Mutations in a minibinder against a Bosea TonB C-terminal domain-containing protein

The target is a TonB C-terminal domain-containing protein from an unclassified Bosea.

Target sequence: MLLGFALVLAVTTPVVAQDRAFADAVRYVHDKVTACWNVPPAAAPTGTIVRIRFELDRDGGLIGAPVVLDQPLKAGVALLAESARRAVIRCAPYDGLKRHGALYPRWREIVLNFRQPD

Starting binder sequence: MDEDEDEEYVILVREEPDGTRTIYIFVRRPDGVYAIGVYRISNKRVEINIGEDDYEEARRVLLA

Structure prediction before any mutation:
Amino acid sequence: MLLGFALVLAVTTPVVAQDRAFADAVRYVHDKVTACWNVPPAAAPTGTIVRIRFELDRDGGLIGAPVVLDQPLKAGVALLAESARRAVIRCAPYDGLKRHGALYPRWREIVLNFRQPD
Amino acid sequence: MDEDEDEEYVILVREEPDGTRTIYIFVRRPDGVYAIGVYRISNKRVEINIGEDDYEEARRVLLA
Repeated sequence: MLLGFALVLAVTTPVVAQDRAFADAVRYVHDKVTACWNVPPAAAPTGTIVRIRFELDRDGGLIGAPVVLDQPLKAGVALLAESARRAVIRCAPYDGLKRHGALYPRWREIVLNFRQPD
Repeated sequence: MDEDEDEEYVILVREEPDGTRTIYIFVRRPDGVYAIGVYRISNKRVEINIGEDDYEEARRVLLA
């Protein structure tokens, strides 16, 4: 009994349970999009990154169309960018985020950095 | 359904030179540490890395 109380007090540093819950939300989106993304073979040089911005409602549904950032794109990355936009749409809705509704202000706007793998 | 085999999250908050704060999110797995997300307080924007395996940056942040 006494040990549990003292240990809990020692763990009350600035990183709180809310930040851990947000990390869970980030991981959920990361894993879901990774599974949805049909990586086009050699769409761009290895290591090329395209960035897709999108917004979600409180139920994890897409608001509007995802946007490709950093335009105009360099030649040769359009296929990578299109595959990334399609992955964001294909994964919708992100309804697992509903369990993190209190954190909606943090996940209502997301940017995904899609990296062309080998 | 239990998360017993799950990775451990590491959350780090750093102050940027412009006075804003950045929250880094890493996942520690048996095979390495992965930087999976960044949340920037100044613009309330979260960035998530898809297809990135750059654990060297994550290790430097964690060891600093």

All structures and binding effects are computed, and none has been tested experimentally.

Mutant 1. The K44D/V46L variant, set against the starting design, is predicted to bind more strongly. In the binder's fifth strand, L46 keeps valine's backbone pairing and its contacts with target F22 and I110, and also reaches V26 and W107. Leucine may fill this hydrophobic patch better, though the peripheral D44 could contribute. This becomes the baseline.

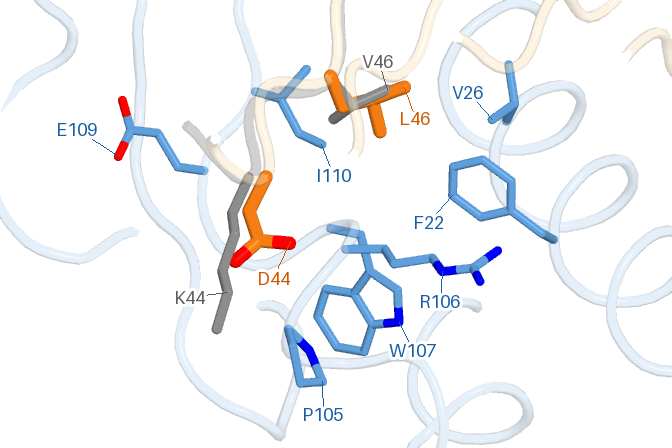
V46L and K44D near target F22, V26, P105 and W107, with old side chains gray, new ones orange and target residues blue. These views use one predicted model apiece and draw its polar contacts as dashes; the text counts only contacts that most of the models share.

Mutant 2. The predicted effect of N49E on affinity is detrimental. This fifth-strand position still hydrogen-bonds to target N113, but its backbone bond to target H30 disappears, as does the contact of binder L46 with target W107. Glutamate finds no salt bridge here that might compensate. The baseline stands.

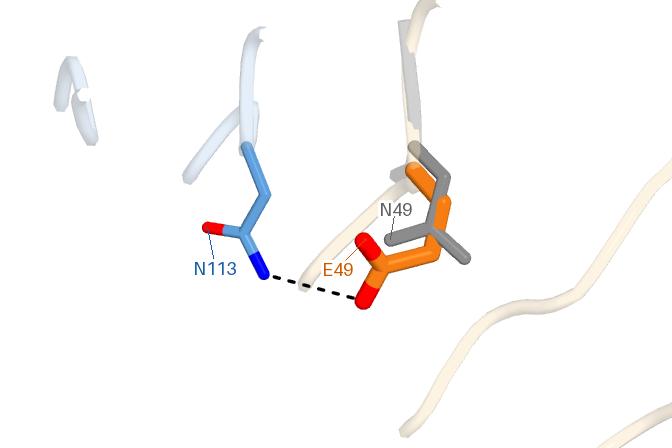
N49E beside target N113.

Mutant 3. With D4Y, modelled binding improves. Aspartate at this first-strand position has no stable partner, whereas tyrosine lies against target R20, and binder D6 and E8 form salt bridges to that arginine. The ring may help settle the acidic N-terminal segment against the target helix. D4Y is carried forward.

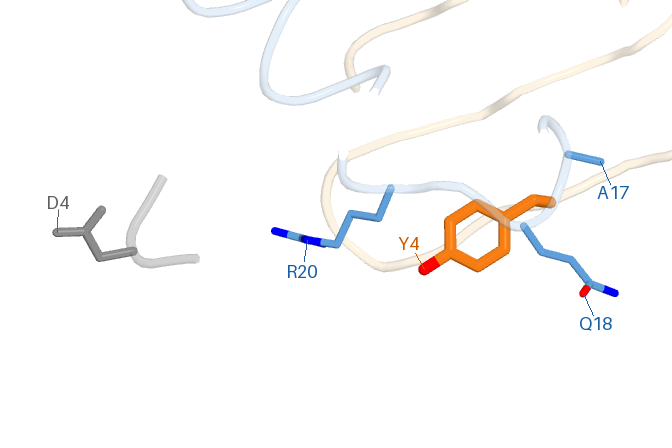
D4Y near target A17, Q18 and R20, with the old binder superimposed on the new pose.

Mutant 4. Under D2E/V27E/N49E/D53L, interaction with the target is predicted to be strongly favoured. In the third strand, E27 adds a salt bridge to valine's contact with target R27, despite nearby target D31. This time E49 retains the bond to target H30 and pairs with target R115, against which loop residue L53 also rests. E2 has no lasting contact. No mutation can take sole credit, but the contrast with mutant 2 suggests that glutamate 49 depends on its surroundings. All four enter the baseline.

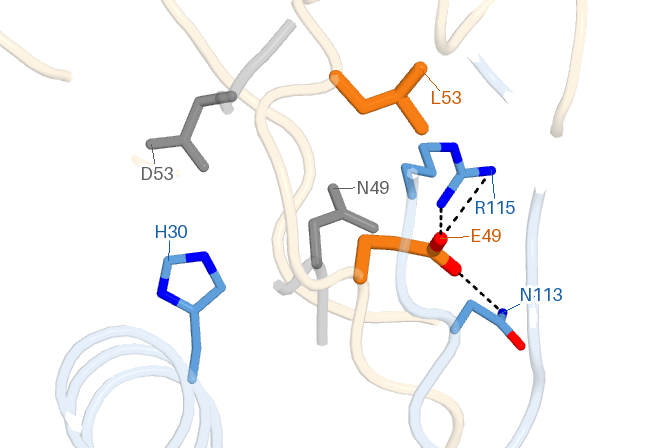
N49E and D53L with target H30, N113 and R115.

Mutant 5. For predicted binding, E3R/L46Y/I50M/G51E is highly detrimental. The binder shifts, and positions 46 and 50 lose their backbone pairing with the target strand. Y46 leaves the hydrophobic patch for target R106, while M50 gives up isoleucine's contacts with target H30, V33, W37 and F114. E51 bonds to target N113, and R3 stays free. The replacements at 46 and 50 probably fit poorly, and the baseline is retained.

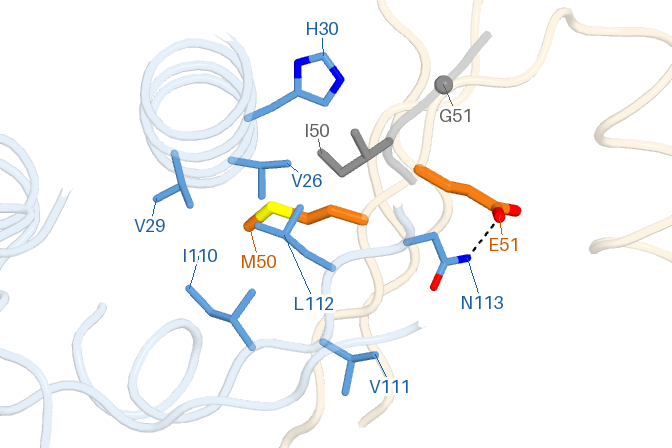
I50M and G51E near target V26, V29, L112 and N113, with the old binder superimposed on the new pose.

Mutant 6. E3Y/Y9N is a large predicted setback. Position 3 touches nothing consistently, before or after. Y9, in the second strand, covers target A23, D24 and R27 and hydrogen-bonds to the latter two, whereas asparagine only grazes R27. Losing the ring and its hydroxyl is the likelier cause. Neither mutation is kept.

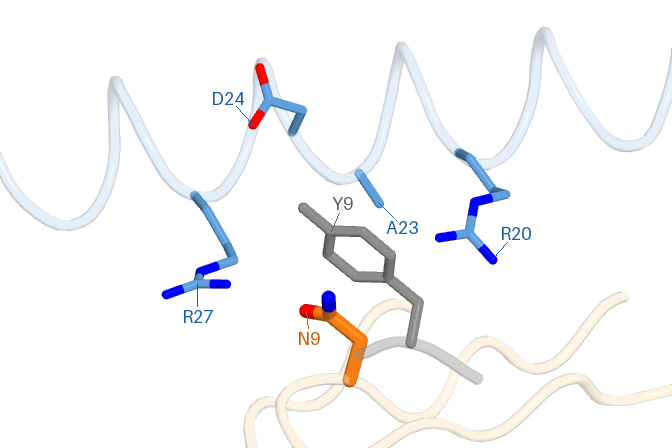
Y9N facing target R20, A23, D24 and R27.

Mutant 7. The E3D/E8Q/I25V/D44P variant is expected to bind far more weakly than the baseline. In the loop, Q8 exchanges salt bridges with target R20 and R27 for a hydrogen bond to R27. The shorter V25, in the third strand, keeps target A23 but loses F22 and V26. P44 loosens from target P105, and D3 is unengaged. Lost charge and lost packing may both matter, and the set is discarded.

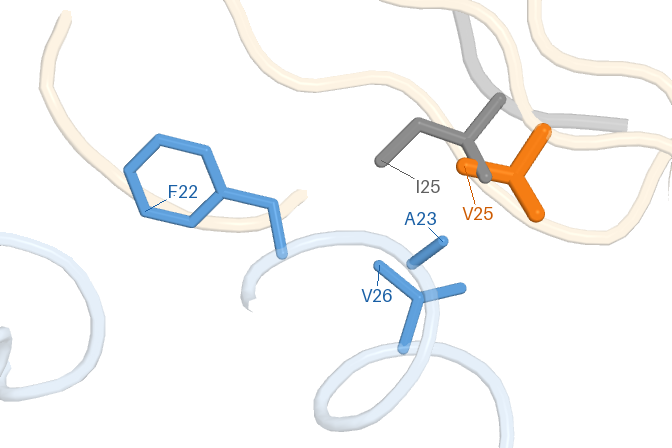
I25V opposite target F22, A23 and V26.

Mutant 8. The computed effect of E49N/L53Y on affinity is unfavourable. Asparagine 49 still bonds to target N113 but lacks the links to target H30 and R115. Y53 keeps leucine's contact with R115 and adds target I49 and the N113 backbone, apparently without making up the difference. The baseline is unchanged.

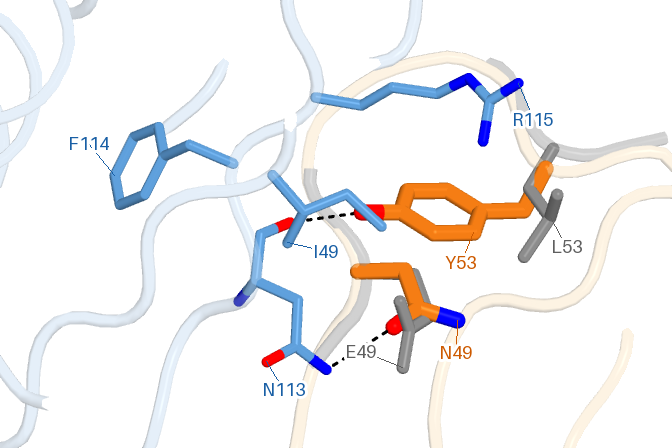
E49N and L53Y among target I49, N113, F114 and R115.

Mutant 9. With I23V/L46Q/E49Q/L53R, modelled binding worsens sharply. Q46 brings a polar amide into the hydrophobic patch and loses target V26 and W107. Q49 forfeits the salt bridge to target R115, just as R53 places a like charge beside it. These changes plausibly outweigh the firmer contact of third-strand V23 with target D19. None is adopted.

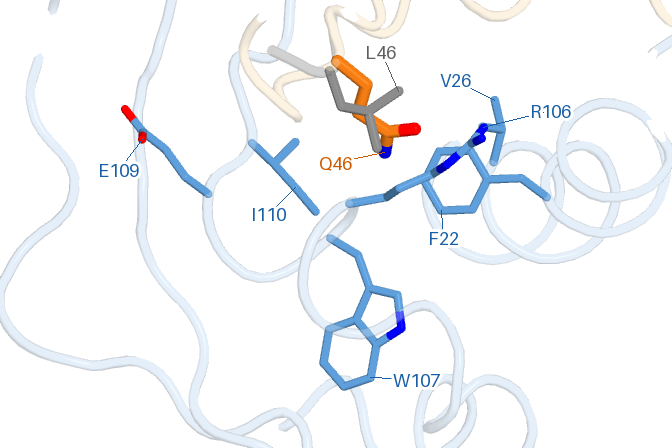
L46Q near target F22, V26, W107 and I110.

Mutant 10. Under Y4Q/E8N, the interaction is predicted to be strongly disfavoured. Y4, which in the current baseline rests on target V16, becomes a glutamine that merely brushes target R20. N8 loses the salt bridges to target R20 and R27. The N-terminal segment probably loses much of its grip, and the baseline remains.

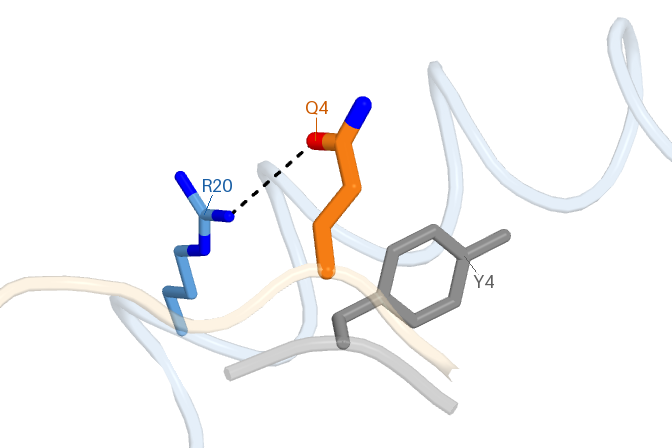
Y4Q near target R20, with the old binder superimposed on the new pose.

Mutant 11. For predicted binding, E49D is detrimental. Aspartate preserves the charge and the hydrogen bonds to target H30 and N113, but loses the packing against N113 and the salt bridge to target R115. Reach therefore appears to matter as well as charge, and glutamate stays.

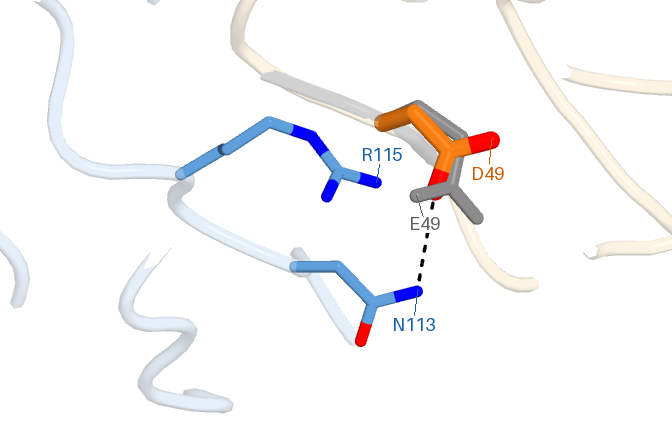
E49D with target N113 and R115.

Mutant 12. E27P/D44G amounts to a major predicted setback. P27 still touches target R27 but cannot form a salt bridge, and the polar links from binder E8 and Y9 to that arginine also vanish. G44 largely releases target P105. Proline and glycine both tend to destabilise strands, which may compound these losses. The baseline is kept.

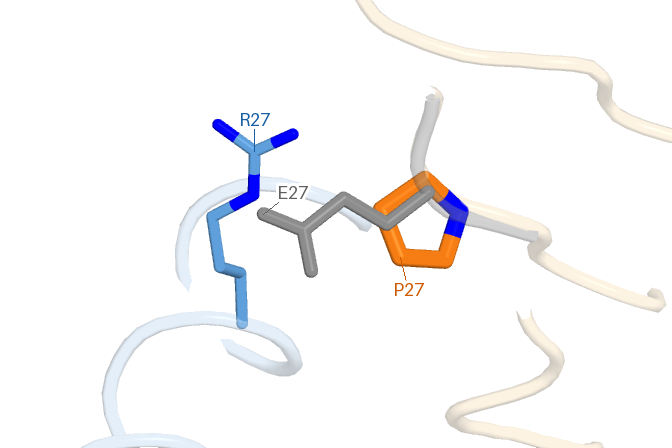
E27P beside target R27.

Mutant 13. The D6N/E27K/L46I/I50E variant is predicted to be a much weaker binder. No reliable pose emerges, so new contacts cannot explain the result. On the baseline structure, N6 would remove a salt bridge to target R20, K27 would face target R27, I46 would reshape a hydrophobic contact, and E50 would bury a charge near target V33, W37 and F114. The set is rejected.

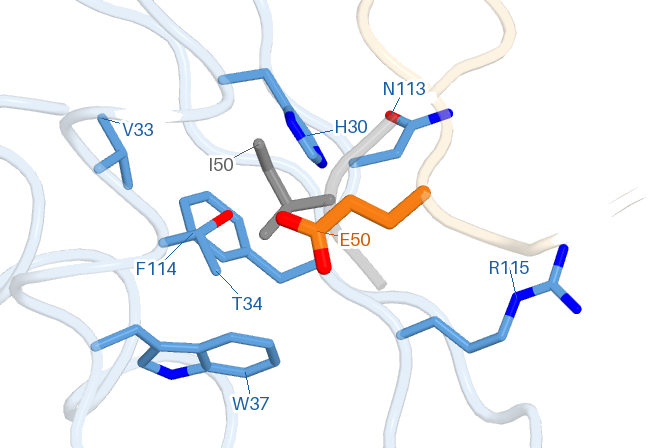
I50E with target H30, V33, W37 and F114.

Mutant 14. No appreciable effect on affinity is expected from R45L. Leucine removes a like charge near target R51 but makes only marginal contact with target V111. This fifth-strand side chain seems to contribute little, and R45 remains in the baseline.

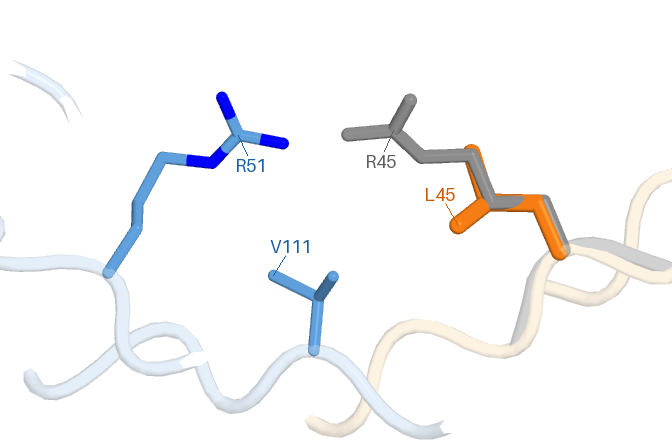
R45L near target R51 and V111.

Mutant 15. With I48Y, predicted binding worsens greatly. In the middle of the fifth strand, isoleucine nestles among target V26, V29, H30, I110 and L112 while its backbone pairs with V111 and N113. The mutant cannot be placed with confidence, but tyrosine is probably too bulky for this enclosed site. I48 is retained.

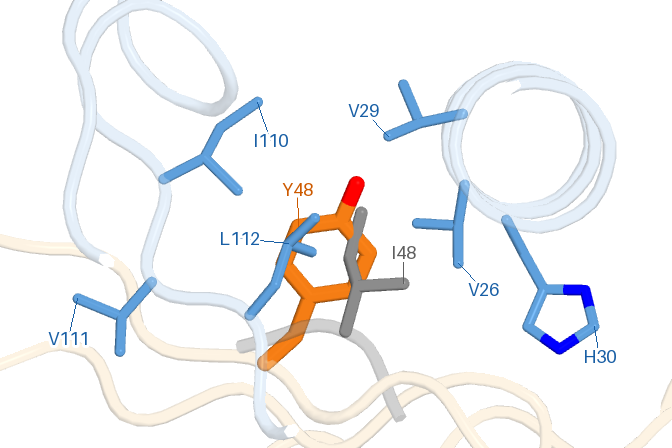
I48Y amid target V26, V29, H30, I110 and L112.

Mutant 16. Under E3K/E8R, modelled interaction is heavily disfavoured. K3, like the glutamate it replaces, has no steady partner. R8 loses the salt bridges to target R20 and R27 and sets a positive charge beside R27, making charge reversal the likely cause. The baseline stands.

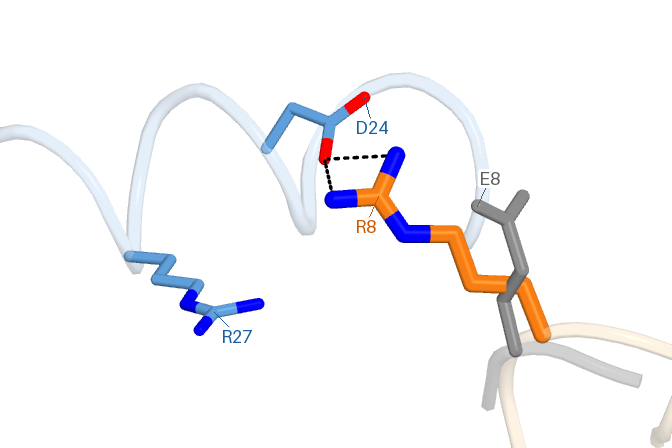
E8R near target D24 and R27, with the old binder superimposed on the new pose.

The best design overall is mutant 4, which carries D2E, D4Y, V27E, K44D, V46L, N49E and D53L. It has a confidently modelled interface and is predicted to bind far better than the starting design.

Final binder sequence: MEEYEDEEYVILVREEPDGTRTIYIFERRPDGVYAIGVYRISNDRLEIEIGELDYEEARRVLLA

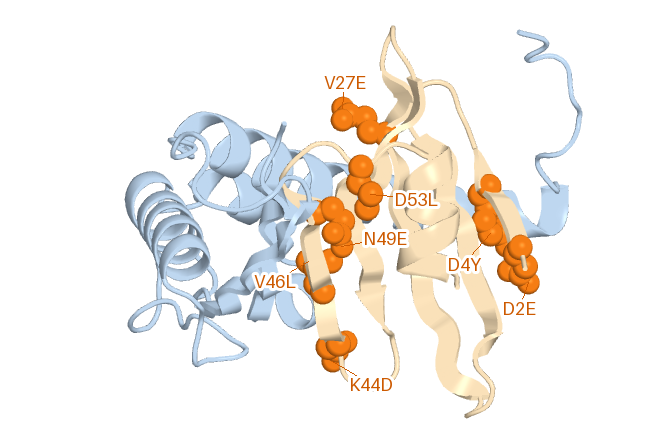
The final complex, with the target pale blue, the binder pale orange and side chains that differ from the start as orange spheres.

The predictions favour a binder strand that pairs with the target backbone from V111 to R115 and inserts aliphatic side chains between that strand and the helix: leucine at 46 and isoleucine at 48 and 50. Binder I25, I36 and Y39 extend this packing, while tyrosines at 4 and 9 lie along the helix.

Around this core, the models favour acidic residues facing the target's arginines: binder D6 and E8 for R20, E8 and E27 for R27, and E47 for R51. Binder E49 serves R115, although it is favoured only in the background that includes L53. The models argue against bulky or polar residues at 46, 48 and 50, smaller ones at 9 and 25, positive charges facing those arginines, and proline or glycine in the contacting strands. Most of these cautions are inferred from combined mutations, and only I48Y and E49D test a loss from the final design in isolation.